The starting design is an antibody Fv set against a DUF982 domain-containing protein from Rhizobium, with CDR-H3 and the VL loops lying across a largely hydrophobic helical face. Structures and effects on binding all come from computation, not experiment.

Target: MPELSPVPIKEISAQIHGVGGYKTVHTVADLAGILMSNNWPKKAGDPFFQRAIAACLTALEVQGQGEKARKAFVDAARKAGITVLPDDAVRH

Starting Fv: VH: EVQLVESGGDLVKPGGSLKLSCAASGFTFSSYSMSWVRQTPDKRLEWVATISADGSSTYYPDTVKGRFTISRDNAKNTLYLQMSSLKSEDTAMYYCTRAINLGLITANIFAYWGQGTSVTVSS VL: NIMMTQSPSSLAVSAGEKVTMNCKSSQSVYDTKDKLNKLAWYQQKPGQSPKLLIYWAAIRISGVPDRFTGSGSGTDFTLTISSVQTEDLAVYYCHQNLRVDSRTFGGGTKLEIK

A model of the two together, with the target as the first chain:
């Protein structure tokens, strides 16, 4: 599979494999992979999914703006009922 | 910035052959699927060929299958279209296009287009 | 092959007006594996190459103004321009890419500014 230079982000763990089933990632390319996976519950017609994918593509094209893509991903995950760490556990 | 520059278009007679080239720059050429799309004189767009990033897979519509061959040289950042047995229906502007790549996922969308090279097949 | 039909074939509007154009496919372009509609919109201004505006029915490519909105699902899709600008004079094409060996364009909608 062809490899792009991934855009780094602050670490995030997304609960995509059920209870305790977290995937930890460090790049925008990995965020896009999670968004496109079969574990993501709703894509078509979801404006949060749309913004997250668009932000990931922009970040990969410009080779920057990783934190903007990460923020859009967190918003999409929350809409989709997917817990993300540390963002959802910041108070602890 | 992504740049795609096509060349090799010409006036040819039916039954003739041409080889088109597309010089790519501004991105890692070997990481992207590439396609040829043509626009006929009546302004209709038709997909012509697609090649995977590593060159291992090629795809064609029935209208050109067996007559056209897409290829790439990743060391030269160049995409090619070899056309043979040309027909008047092949008269068109031929565009080189690049897909998107979301890191681990490629999508067959014509995200970037060159300026085109003109092919006329006429007696 | 999946046939793509666009309507109207042409239209003319005044700057500032809302424009809606339609794209209909002969079969669903919804990809059950990816859970997305594999439908894109392209803009071609006079004398220029086509330019991608929208992919997967509704996602704008970077740099495309907010006035462009894609919507629809399955077989029926719409491109809307909320307040047309003079630079939007173009032909607009829809395109489906559901399968690697099936990629077809609609016939286009020509937008003119009065």
């Amino acid at each position: 599979m062809p490899e792009l230079s991934p855009v780094p982000i602050k670490e995030i763990s997304a609960q995509i494999h059920g209870v305790g089933g977290y995937k930890t990632v460090h790049t925008v390319a990995d965020l896009a992979g999670i968004l496109m996976s079969n574990n993501w519950p709703k894509k078509a017609g979801d404006p949060f999914f749309q913004r997250a994918i668009a932000a990931c593509l922009t970040a990969l094209e410009v080779q920057g703006q990783g934190e903007k893509a990460r923020k859009a991903f967190v918003d999409a995950a929350r809409k989709a009922g997917i817990t993300v760490l540390p963002d959802d556990a910041v108070r602890h | 910035e992504v740049q795609l520059v096509e060349s090799g278009g010409d006036l040819v007679k039916p039954g003739g052959s041409l080889k088109l080239s597309c010089a790519a720059s501004g991105f890692t050429f070997s990481s992207y699927s590439m396609s040829w799309v043509r626009q006929t004189p009546d302004k209709r767009l038709e997909w012509v060929a697609t090649i995977s990033a590593d060159g291992s897979s090629t795809y064609y519509p029935d209208t050109v299958k067996g007559r056209f061959t897409i290829s790439r040289d990743n060391a030269k950042n160049t995409l090619y279209l070899q056309m043979s047995s040309l027909k008047s229906e092949d008269t068109a502007m031929y565009y080189c296009t690049r897909a998107i790549n979301l890191g681990l996922i490629t999508a067959n969308i014509f995200a970037y287009w060159g300026q085109g090279t003109s092919v006329t097949v006429s007696s | 092959n999946i046939m793509m039909t666009q309507s109207p074939s042409s239209l003319a509007v005044s700057a500032g007006e809302k424009v809606t154009m339609n794209c209909k496919s002969s079969q669903s372009v919804y990809d059950t594996k990816d859970k997305l509609n594999k439908l894109a919109w392209y803009q071609q201004k006079p004398g220029q190459s086509p330019k991608l505006l929208i992919y997967w029915a509704a996602i704008r490519i970077s740099g495309v103004p907010d006035r462009f909105t894609g919507s629809g699902s399955g077989t029926d899709f719409t491109l809307t321009i909320s307040s047309v600008q003079t630079e939007d004079l173009a032909v607009y094409y829809c395109h489906q890419n559901l399968r690697v060996d099936s990629r077809t364009f609609g016939g286009g909608t020509k937008l003119e500014i009065k």

Numbering runs sequentially along each chain, not by an antibody scheme. In CDR-H3, VH Ile100, Leu102 and Ile105 cover target Ala32, Met36 and Leu57, while VH Arg98 forms a salt bridge with target Glu61. VL Tyr55, Trp56 and Ile59 gather around target Ile53. CDR-L1 meets the loop carrying target Lys43, and CDR-H1 meets the target's N-terminus. Each candidate is built on the baseline, the best design so far, and compared with it.

VH Y112L + VL D34Q gives a predicted loss. VL Gln34 keeps the backbone hydrogen bond to target Lys43 and adds packing on Met36, but VH Leu112 gives up the tyrosine's faint touch on target Glu61. VH Ser31 also loses its hydrogen bond to the backbone of target Glu3.

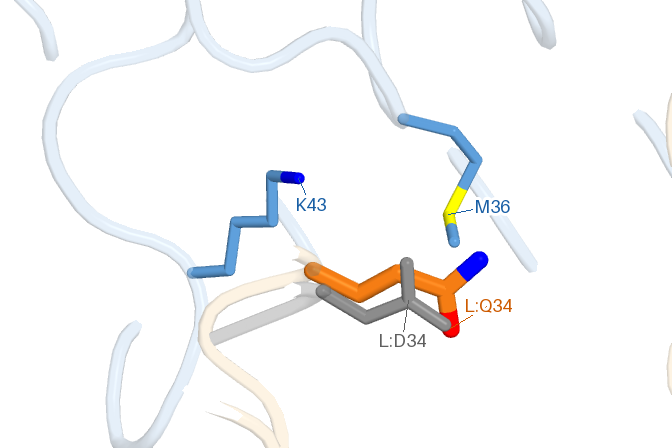
VL D34Q beside target Met36 and Lys43, with the old side chain gray, the new one orange and target residues blue. In every panel, a dashed line is a polar contact in that particular model; the text follows the consensus of the predictions, so the two can differ.

VL Y30T + VL I61Y is a poorer predicted binder. VL Tyr61 rests on target Leu57, which the isoleucine only grazed, while VL Thr30 falls away from target Ala44. Backbone hydrogen bonds from VH Ser31 to target Glu3 and VL Lys35 to target Ala44 disappear, perhaps outweighing the new packing.

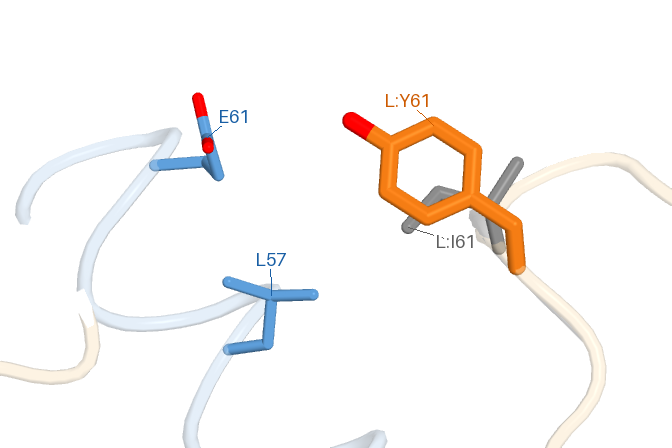
VL I61Y with target Leu57 and Glu61.

VH S31F + VH Y32A is inferior by the score. VH Phe31 trades the serine's hydrogen bond for packing along target Glu3, Leu4 and Ser5. However, VH Ala32 cannot reach Leu4 as the tyrosine did, VH Asn101 leaves it too, and VH Leu102 loses target Ala32.

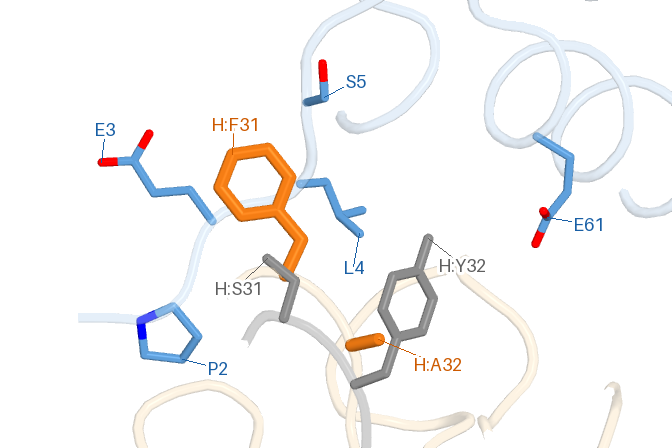
VH S31F and Y32A with target Glu3, Leu4 and Ser5.

VH S31A + VH A111L brings a predicted gain. VH Ala31 packs on target Leu4 in place of the hydrogen bond to Glu3, and VH Leu111 reaches target Glu61, where alanine made no steady contact. VH Leu102 adds target Cys56, although VL Lys35 loses its bond to Ala44. Broader nonpolar contact may explain the gain, and both mutations enter the baseline.

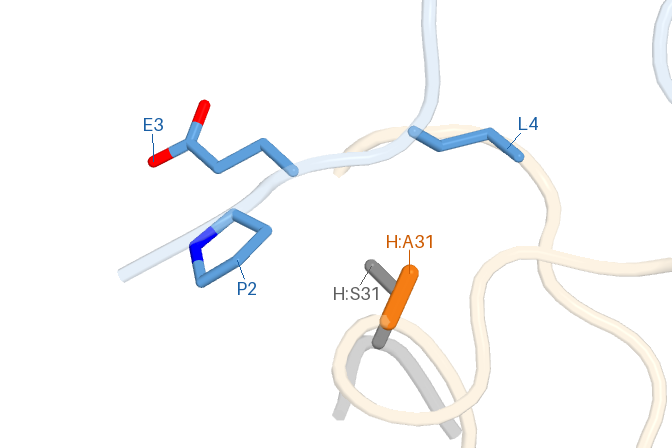
VH S31A with target Pro2, Glu3 and Leu4.

With VH I100R + VL D34T, predicted binding is greatly reduced. The complex cannot be placed reliably, so the new contacts are unknown. VH Ile100 had packed on target Leu57, an unlikely home for a charge, but VL Asp34 had engaged target Met36 and Lys43, and either mutation could be responsible.

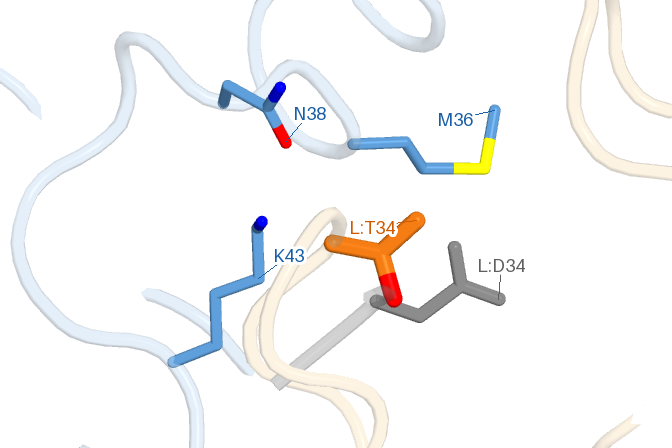
VL D34T with target Met36, Asn38 and Lys43.

VH L102Y + VH Y112H produces a large predicted loss. VH His112 gains a hydrogen bond to target Glu61, but VH Tyr102 lies on target Leu60, abandoning the leucine's seat among Ala32, Cys56 and Leu57. VL Tyr55 and Ile59 both release target Ile53, suggesting that the ring fits poorly and displaces its neighbours.

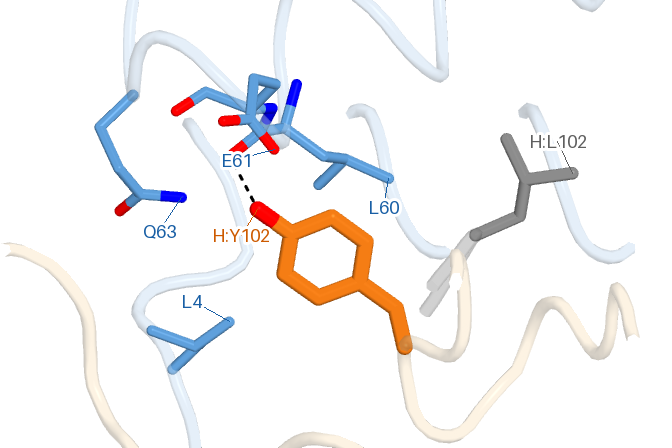
VH L102Y with target Leu4, Leu60 and Glu61, the old binder overlaid on the new pose.

VL Y30M + VL A58M is a much poorer predicted binder. VL Met30 loses the light touch on target Ala44. VL Met58 reaches well beyond the alanine, packing on target Lys43, Ala44 and Phe49, with a backbone hydrogen bond to Gln50. Meanwhile VH Ile100, Asn101 and Leu102 lose target Leu57, Leu4 and Cys56, respectively, so the added bulk may lever CDR-H3 away.

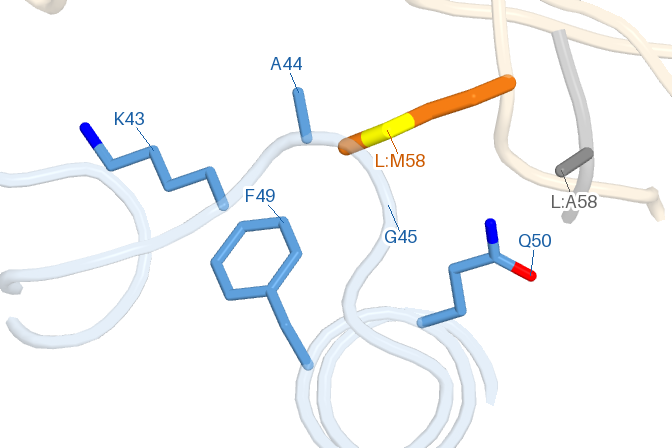
VL A58M with target Lys43, Ala44, Phe49 and Gln50.

VH L102V + VL R60G is far inferior by the score. VH Val102 only brushes target Ala32, Leu57 and Leu60, and VL Gly60 drops a marginal contact with target Ala54. Again VL Tyr55 and Ile59 lose target Ile53. Valine is hydrophobic but seems too short to fill the leucine's place.

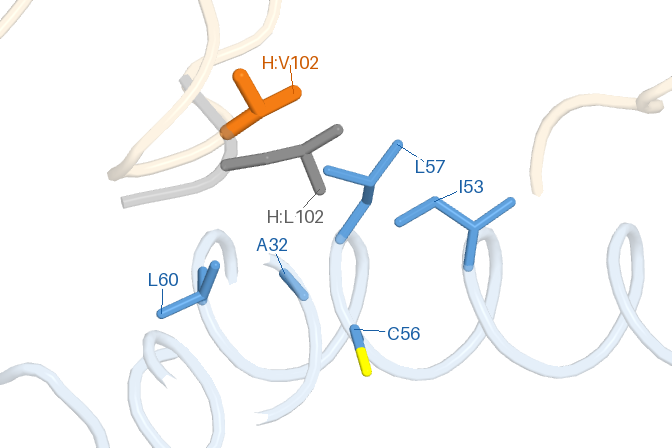
VH L102V with target Ala32, Cys56, Leu57 and Leu60.

For VH N101L + VL K35R, predicted binding is improved. VH Leu101 packs on target Leu4 as the asparagine did, now joined by VH Thr28. Where VL Lys35 only skimmed the target loop, Arg35 hydrogen-bonds to the backbone of Asn38, Trp40 and Pro41, packs on Lys43 and restores the main-chain bond to Ala44. Its guanidinium group suits backbone carbonyls, which plausibly offsets the nearby positive charge of Lys43 and the loss of VL Asp34's packing on Met36. Both mutations are carried forward.

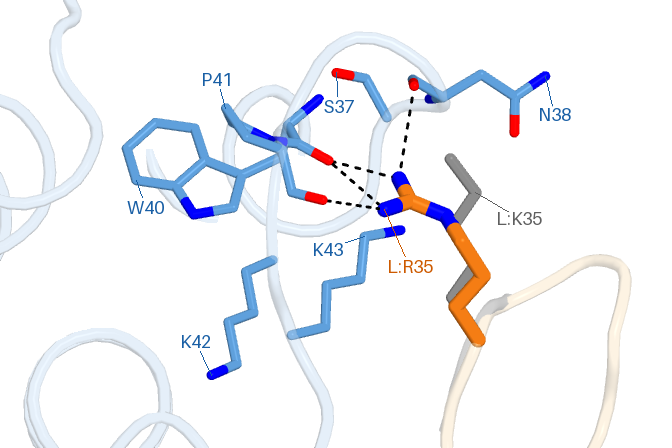
VL K35R with target Asn38, Trp40, Pro41 and Lys43.

VH L102D + VH L111F leads to a large predicted loss. VH Phe111 still packs on target Glu61, but VH Asp102 surrenders target Leu57 and finds no stable partner, and VL Tyr55 leaves Ile53. A carboxylate is probably costly to bury against this nonpolar patch.

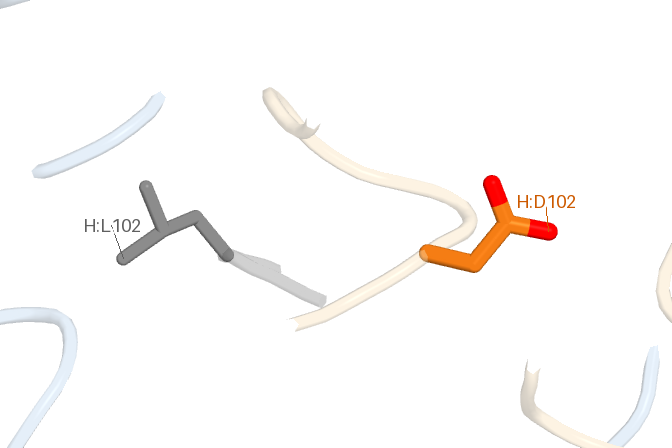
VH L102D, the old binder overlaid on the new pose, with no target residue near enough to draw.

VH Y112F + VL L36I sharply reduces predicted binding. VH Phe112 grazes target Glu61 just as the tyrosine did. VL Ile36 keeps target Phe49 but loses the leucine's contacts with Met36 and Lys43, suggesting that side-chain shape matters here as well as hydrophobicity.

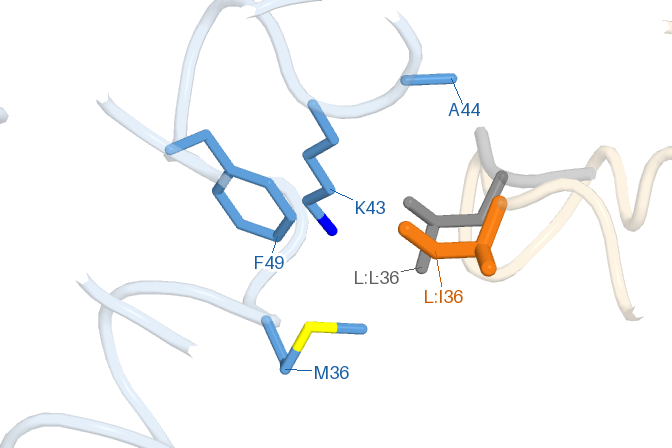
VL L36I with target Met36, Lys43 and Phe49.

VH A99Q + VH A107L is superior by the score. Neither position contacts the target steadily, before or after. Elsewhere, VH Leu102 packs on target Ile53, and VH Thr28 hydrogen-bonds to the backbone of target Pro2, while Thr28 and VH Ala31 stop packing on Leu4. The effect looks indirect, possibly through the shape of CDR-H3. Both mutations join the baseline.

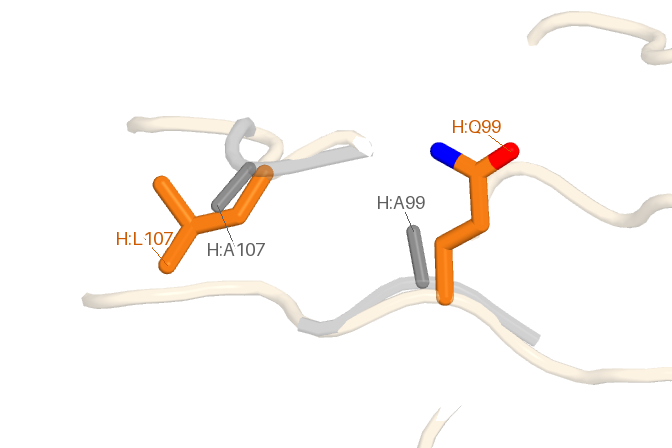
VH A99Q and A107L, with no target residue near enough to draw.

VH L101W + VL R35E is a far poorer predicted binder. VH Trp101 turns glancing contacts into packing on target Leu4 and Leu60, and VH Ala31 and Tyr32 also meet Leu4. Yet VL Glu35 loses the arginine's hydrogen bonds, and those from VL Asp34 to target Lys43 and VH Thr28 to Pro2 vanish. Glutamate complements the charge of Lys43 but cannot donate to backbone carbonyls, which appears to matter more.

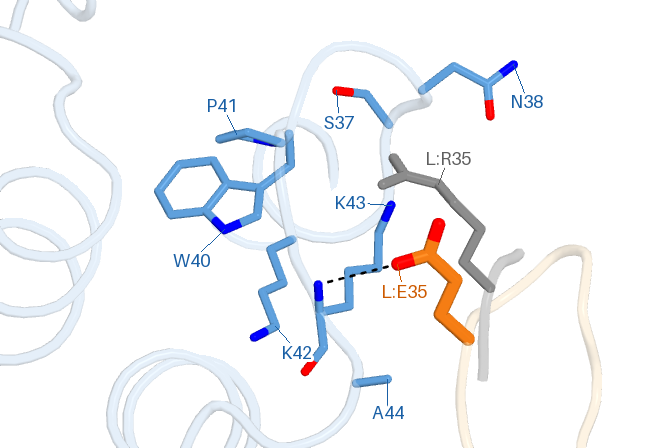
VL R35E with target Asn38, Trp40, Pro41, Lys43 and Ala44.

VH R98F + VL I61N causes a large predicted loss. VH Phe98 forfeits the salt bridge to target Glu61, and VH Leu111 leaves that residue too. VL Asn61 merely shifts a faint contact from target Leu57 to Glu61. New packing by VH Leu107 on target Leu57 and VL Asp34 on Met36 apparently cannot replace the charge pair.

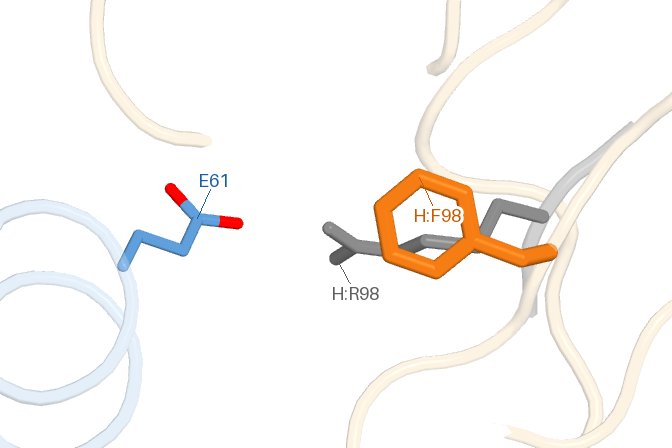
VH R98F with target Glu61.

Under VH L101M + VL L36F, predicted binding is strongly reduced. VH Met101 skims target Leu57 and no longer brushes Leu4, while VL Phe36 keeps the leucine's partners, target Met36, Lys43 and Phe49. Some packing is gained elsewhere, but the bonds from VL Arg35 to target Ala44 and VH Thr28 to Pro2 break. The ring may crowd CDR-L1, though the contacts do not readily explain so large a drop.

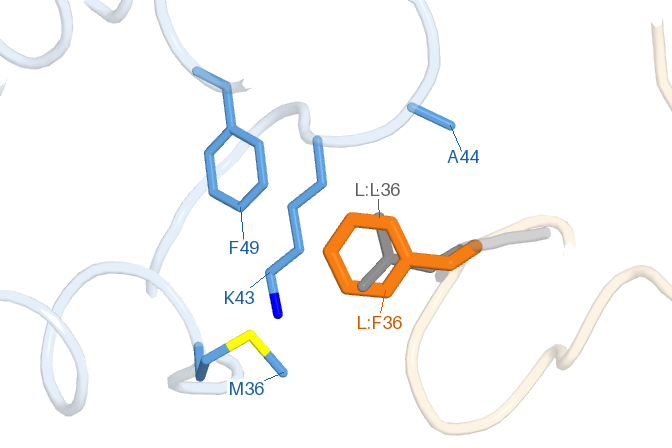
VL L36F with target Met36, Lys43, Ala44 and Phe49.

VH T28I + VL R35F is much inferior by the score. VH Ile28 loses the threonine's hydrogen bond to target Pro2. VL Phe35 leaves the target loop for Phe49 and Gln50, and the whole pose shifts. Both mutations remove side-chain hydrogen-bond donors that probably help position the Fv.

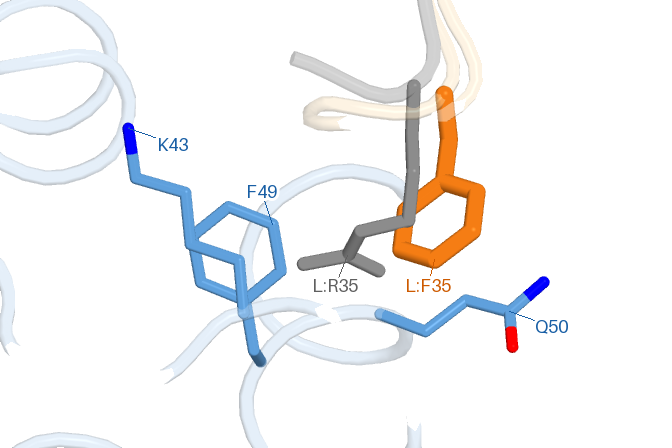
VL R35F with target Lys43, Phe49 and Gln50, the old binder overlaid on the new pose.

The best design overall carries VH S31A + A99Q + N101L + A107L + A111L and VL K35R. It is a far better predicted binder than the starting Fv, and its interface is modelled with confidence.

Final Fv: VH: EVQLVESGGDLVKPGGSLKLSCAASGFTFSAYSMSWVRQTPDKRLEWVATISADGSSTYYPDTVKGRFTISRDNAKNTLYLQMSSLKSEDTAMYYCTRQILLGLITLNIFLYWGQGTSVTVSS VL: NIMMTQSPSSLAVSAGEKVTMNCKSSQSVYDTKDRLNKLAWYQQKPGQSPKLLIYWAAIRISGVPDRFTGSGSGTDFTLTISSVQTEDLAVYYCHQNLRVDSRTFGGGTKLEIK

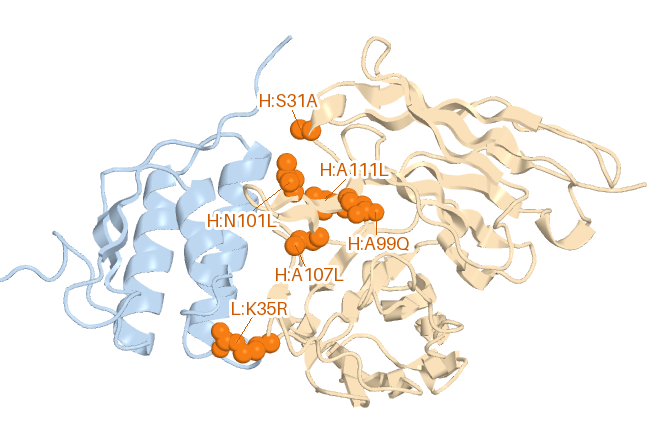
The whole final complex, with the target pale blue, the binder pale orange and side chains that differ from the start as orange spheres.

Mutations were always paired, so single-position preferences remain inferences. The predictions favor closely fitted hydrophobic side chains on the helical face: leucine at VH 102 against target Ala32, Ile53, Cys56 and Leu57, flanked by VH Ile100 and Ile105, with VL Tyr55, Trp56 and Ile59 around target Ile53 and VL Leu36 against Met36, Lys43 and Phe49. At the edges they favor VL Arg35 donating hydrogen bonds to the target's loop backbone, VH Thr28 bonding to target Pro2, and VH Arg98 pairing with target Glu61 beside VH Leu111. They disfavor charge at VH 100 or 102, reshaping the leucines at VH 102 and VL 36, replacing either key arginine, and adding bulk that wins local contacts while loosening the central packing.